The target is an acyl carrier protein from Streptomycetaceae, with this sequence: MSQQTDLQSASLQESAVLVEVRAQTAKELGIDLDGVADDSVFKQLPGADSVRLLRIVAQIERVYEVEFEDEDIFDIQTPRQLAGLVLAQAGAEG

The binder is a nanobody, which starts from this sequence: QVQLVESGGGLVQAEGSLRLSCLVSGDVSSLLPIGWYRQAPGKQREFVARILGDDLTKYADSVRGRFTISKDNSKKTLYLQMGSLQPEDTAVYYCRLKSGTDYWGQGTQVTVSS

All structures and effects described here are a model's predictions, unverified by experiment. Numbering is sequential along each chain rather than by an antibody scheme.

The starting design uses all three binding loops. In CDR1, L31, L32 and P33 cover a patch that includes target L18, L87 and A88, while S29 hydrogen-bonds to target E14. In CDR2, L52 and L56 lie against target I76, G84, L85 and their neighbours, D55 hydrogen-bonds to target Q81, and R50 and K58 form salt bridges with target D75 and E71. CDR3 meets target A88 and A92. Each mutant is compared with the parent, the best design so far, and mutations are always in the binder.

Carrying P to W at position 33, the binder is predicted to bind far more weakly than the parent. P33 rests on target A88, whereas the mutant has no reliable placement. Tryptophan probably overfills this spot, and the loop loses proline's rigidity.

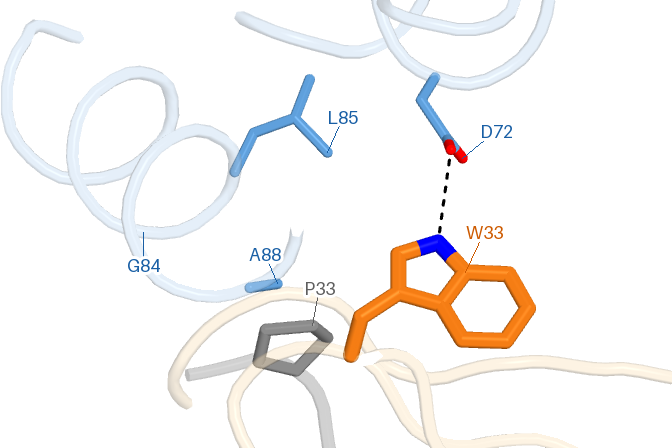
P to W at position 33 near target G84, L85 and A88, with the old side chain gray, the new one orange and target residues blue. Throughout, dashed lines are the polar contacts of just the one model drawn; a bond that most other predictions lack is treated as absent in the text.

Predicted binding strength for G to K at position 100 is far below the parent's. G100 in CDR3 makes a backbone-to-backbone hydrogen bond with target A88. The mutant's pose is uncertain, suggesting that this close approach depends on glycine's small size or flexibility.

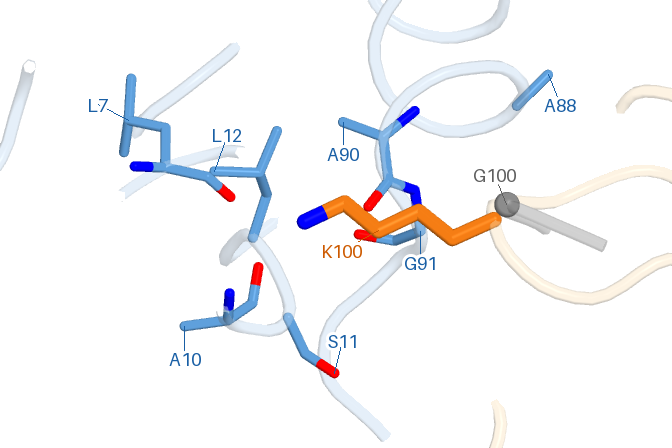
G to K at position 100, overlaid on the parent's pose near target A88, A90 and G91.

In the model, L to N at position 56 makes the binder much less sticky. L56 lies against target D75, I76 and Q81, and no dependable arrangement emerges with asparagine. A polar amide is likely a poor substitute for leucine beside the hydrophobic I76.

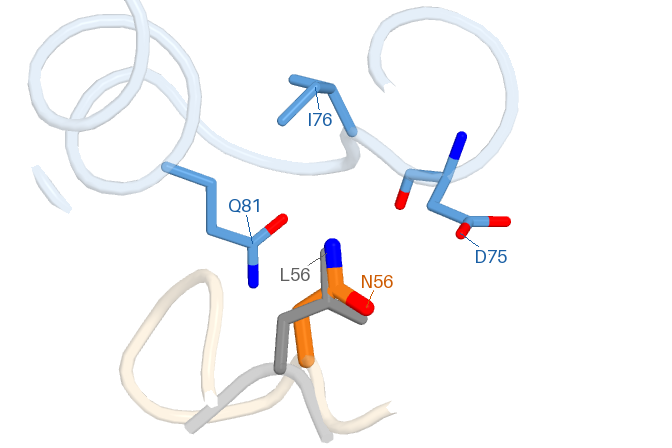
L to N at position 56, overlaid on the parent's pose near target D75, I76 and Q81.

L to Y at position 31 is a large predicted regression from the parent. L31 nestles among target E14, L18, R80 and L87, but the model cannot settle the mutant on the target. The rigid ring may not fit a site that suits leucine.

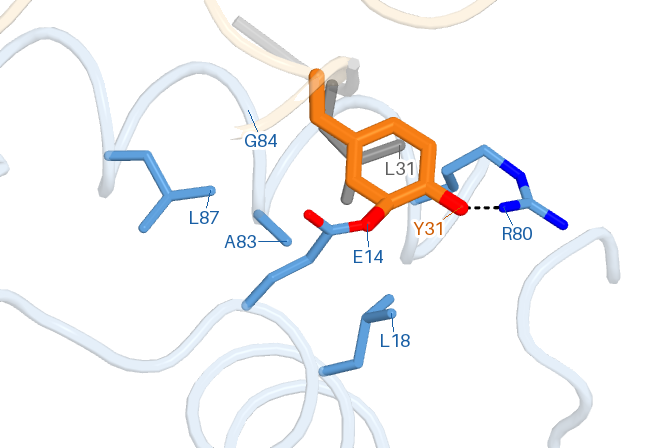
L to Y at position 31 among target E14, L18, R80 and L87.

With K to F at position 98, the computed interaction is far weaker than the parent's. K98 leans on target A88, a reminder that lysine can pack as well as carry charge. The mutant's placement is unclear, perhaps because a broad ring cannot follow the slender chain's path.

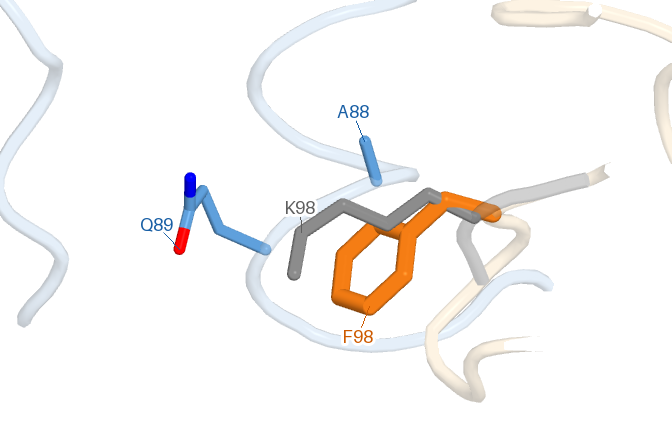
K to F at position 98, overlaid on the parent's pose near target A88 and Q89.

Modelled affinity for S to R at position 29 falls far short of the parent's. S29 touches and hydrogen-bonds to target E14. Arginine could in principle pair with glutamate, yet no convincing complex forms, so the space may suit only a short side chain.

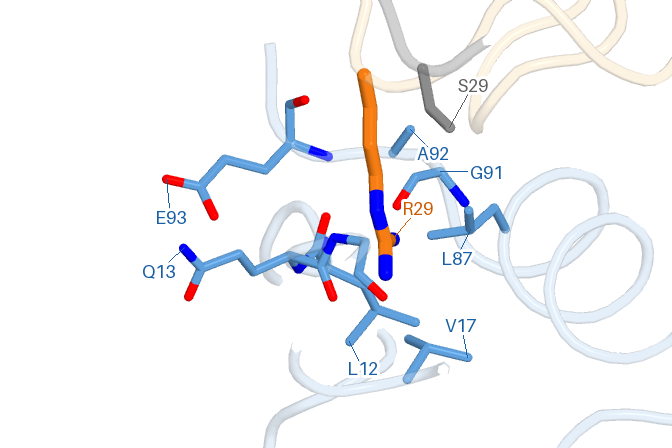
S to R at position 29, overlaid on the parent's pose near target Q13, E14 and L87.

K to E at position 98 is expected to loosen the binder's grip sharply. The parent's contact with target A88 gives way to an unresolved pose. Negative charge may be unwelcome on this acidic target, but since phenylalanine also fares badly, lysine's own shape or charge probably matters.

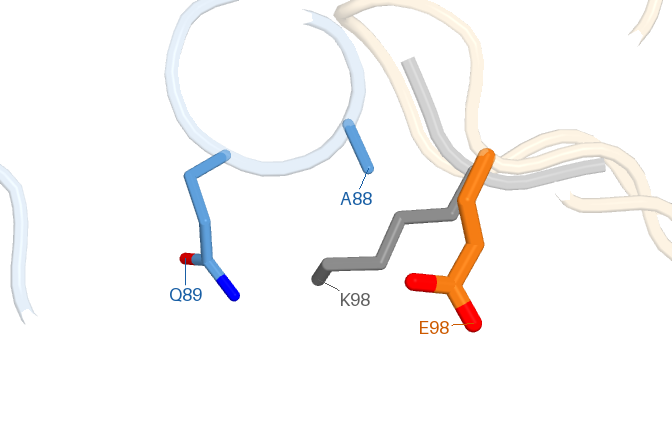
K to E at position 98, overlaid on the parent's pose near target A88 and Q89.

L to R at position 56 marks a steep step down in predicted binding. Although target D75 offers a possible charge partner, nothing definite replaces leucine's packing there and on I76 and Q81. Together with asparagine, this suggests a need for a nonpolar side chain.

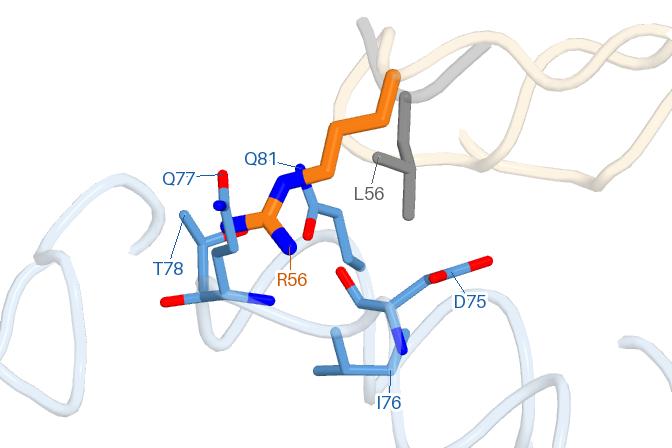
L to R at position 56, overlaid on the parent's pose near target D75, I76 and Q81.

Carrying S to D at position 29, the binder is modelled as binding far more weakly than the parent. Aspartate cannot normally donate serine's hydrogen bond to target E14 and would likely repel it, and the pose becomes doubtful. With both charges disfavoured, a small neutral donor seems the best fit.

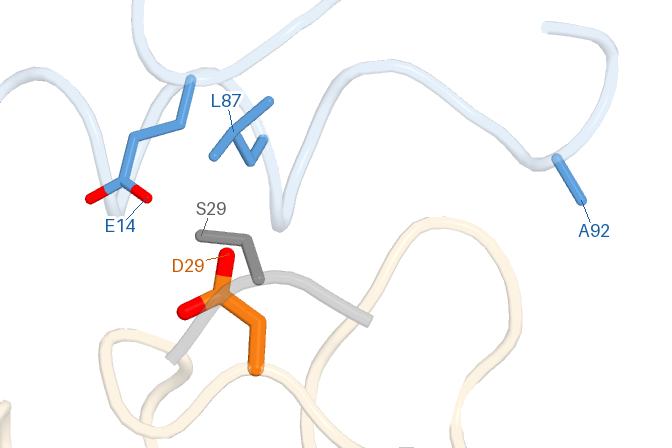
S to D at position 29 near target E14, L87 and A92.

Computed binding strength for L to I at position 31 is much lower than the parent's. Leucine's seat against target E14, L18, R80 and L87 has no trustworthy counterpart in the mutant. Isoleucine is just as large but branches nearer the backbone, so exact shape appears to count.

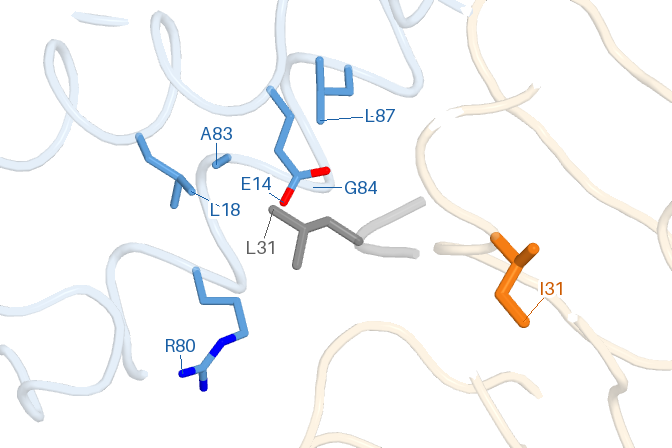
L to I at position 31, overlaid on the parent's pose among target E14, L18, R80 and L87.

In the prediction, K to V at position 58 leaves the binder far less sticky. K58 forms a salt bridge with target E71, which short, uncharged valine cannot make. The model no longer commits to a pose, implying that this charge pair helps orient the binder.

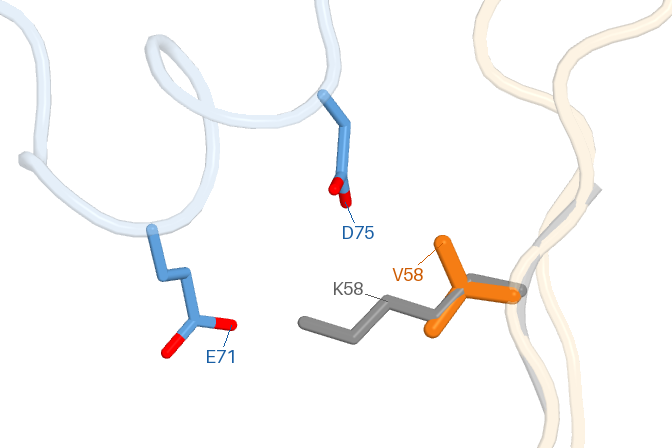
K to V at position 58, overlaid on the parent's pose near target E71 and D75.

D to F at position 54 is a major predicted setback. D54 in CDR2 only grazes target R80, yet the mutant cannot be placed with confidence. So slight a contact does not explain the drop.

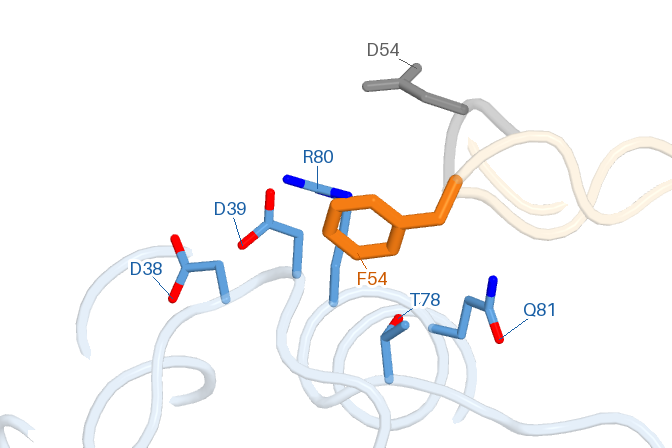
D to F at position 54, overlaid on the parent's pose near target T78, R80 and Q81.

With S to W at position 99, the binder forms a stronger predicted interaction than the parent. Serine's hydrogen bond to the backbone of target A92 is exchanged for tryptophan packing on G91 and A92. Such small residues plausibly leave room for a flat ring to lie close. Elsewhere, binder R50 gains a salt bridge with target D72, and binder L32 loses contact with target A92. This mutant becomes the parent.

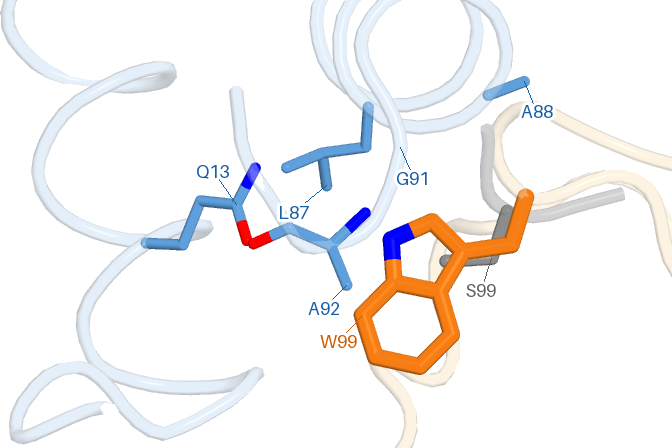
S to W at position 99 near target Q13, G91 and A92.

Expected affinity for L to S at position 31 is far below that of the new parent. Serine is probably too small and polar to fill leucine's place by target L18 and L87, and no clear binding mode emerges. Larger, smaller and differently branched side chains have now all fared badly here.

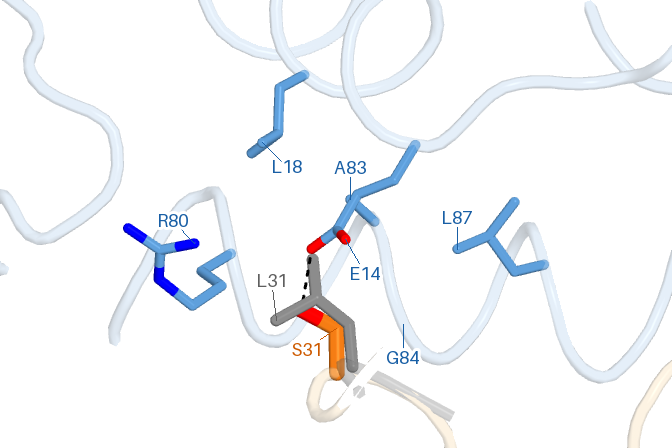
L to S at position 31 among target E14, L18, R80 and L87.

In the model, V to Y at position 28 makes the binder much stickier. Both side chains merely brush target A10, so direct contact does not account for the gain. Instead, binder D27 now packs on target A10 and binder W99 hydrogen-bonds to target Q13, while the salt bridge from binder R50 to target D72 disappears. Tyrosine may act by shifting how the loops sit. The mutation joins W99 in the parent.

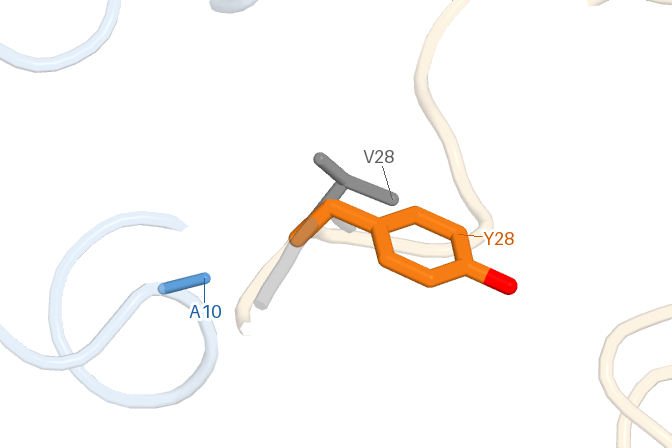
V to Y at position 28 beside target A10.

W to Q at position 99 is a large regression in computed binding. In the parent, W99 covers target A10, G91 and A92 and hydrogen-bonds to Q13. Glutamine can donate a hydrogen bond too, but the mutant finds no secure pose, which points to the value of the ring's broad surface.

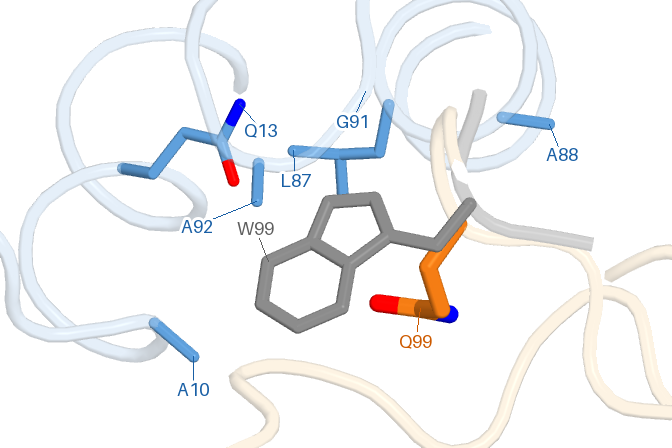
W to Q at position 99, overlaid on the parent's pose near target A10, Q13, G91 and A92.

Carrying W to R at position 99, the binder is predicted to hold the target far more weakly than the parent does. Arginine is large and can donate hydrogen bonds, yet its placement is uncertain. A flexible, charged chain probably cannot match tryptophan's packing on target A10, G91 and A92.

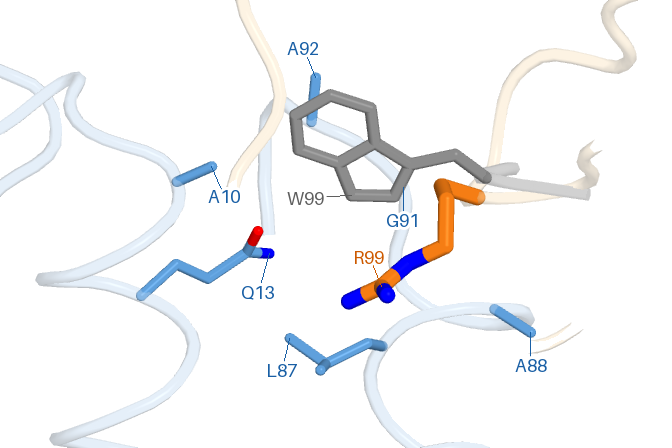
W to R at position 99, overlaid on the parent's pose near target A10, Q13, G91 and A92.

Predicted binding strength for D to K at position 54 is much lower than the parent's. Aspartate's faint contact with target R80 gives way to no lasting contact at all. Binder D55 also loses its hydrogen bond to target Q81, and binder D27 loses both its packing on target A10 and its hydrogen bond to that residue's backbone. As phenylalanine is also disfavoured, aspartate may support the loop's shape or offer mild attraction to R80.

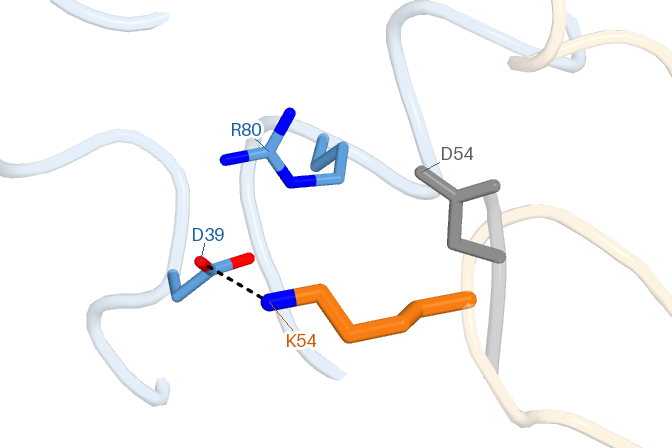
D to K at position 54 near target D39 and R80.

The best design combines S to W at position 99 with V to Y at position 28. It has a confidently modelled interface and is predicted to bind far better than the starting design. Its sequence is: QVQLVESGGGLVQAEGSLRLSCLVSGDYSSLLPIGWYRQAPGKQREFVARILGDDLTKYADSVRGRFTISKDNSKKTLYLQMGSLQPEDTAVYYCRLKWGTDYWGQGTQVTVSS

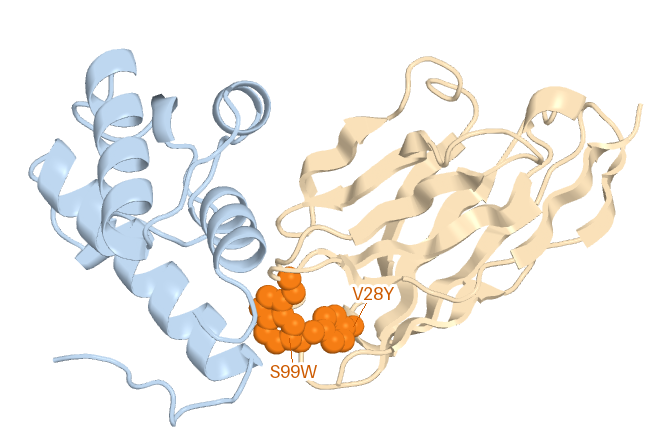
The final complex, with the target pale blue, the binder pale orange and the side chains that differ from the start as orange spheres.

Against this target, the predictions favor a close-fitting, largely nonpolar core. In the binder, that means leucine at 31 against target E14, L18 and R80, and leucine at 56 against target I76, supported by L32 and L52. Around target A88, they favor proline at 33, lysine at 98 and glycine at 100. Tryptophan at 99 extends the interface over target A10, G91 and A92 and bonds to Q13, while tyrosine at 28 seems to help indirectly.

Polar contacts complete the modelled fit: serine at 29 for target E14, lysine at 58 for target E71, and aspartates at 27 and 55 for target A10 and Q81. Aspartate is also preferred at 54, despite its minimal contact. The predictions discourage extra bulk at 33 and 100, charge at 29, polar replacements for the leucines or the tryptophan, and even a subtle change of shape at 31.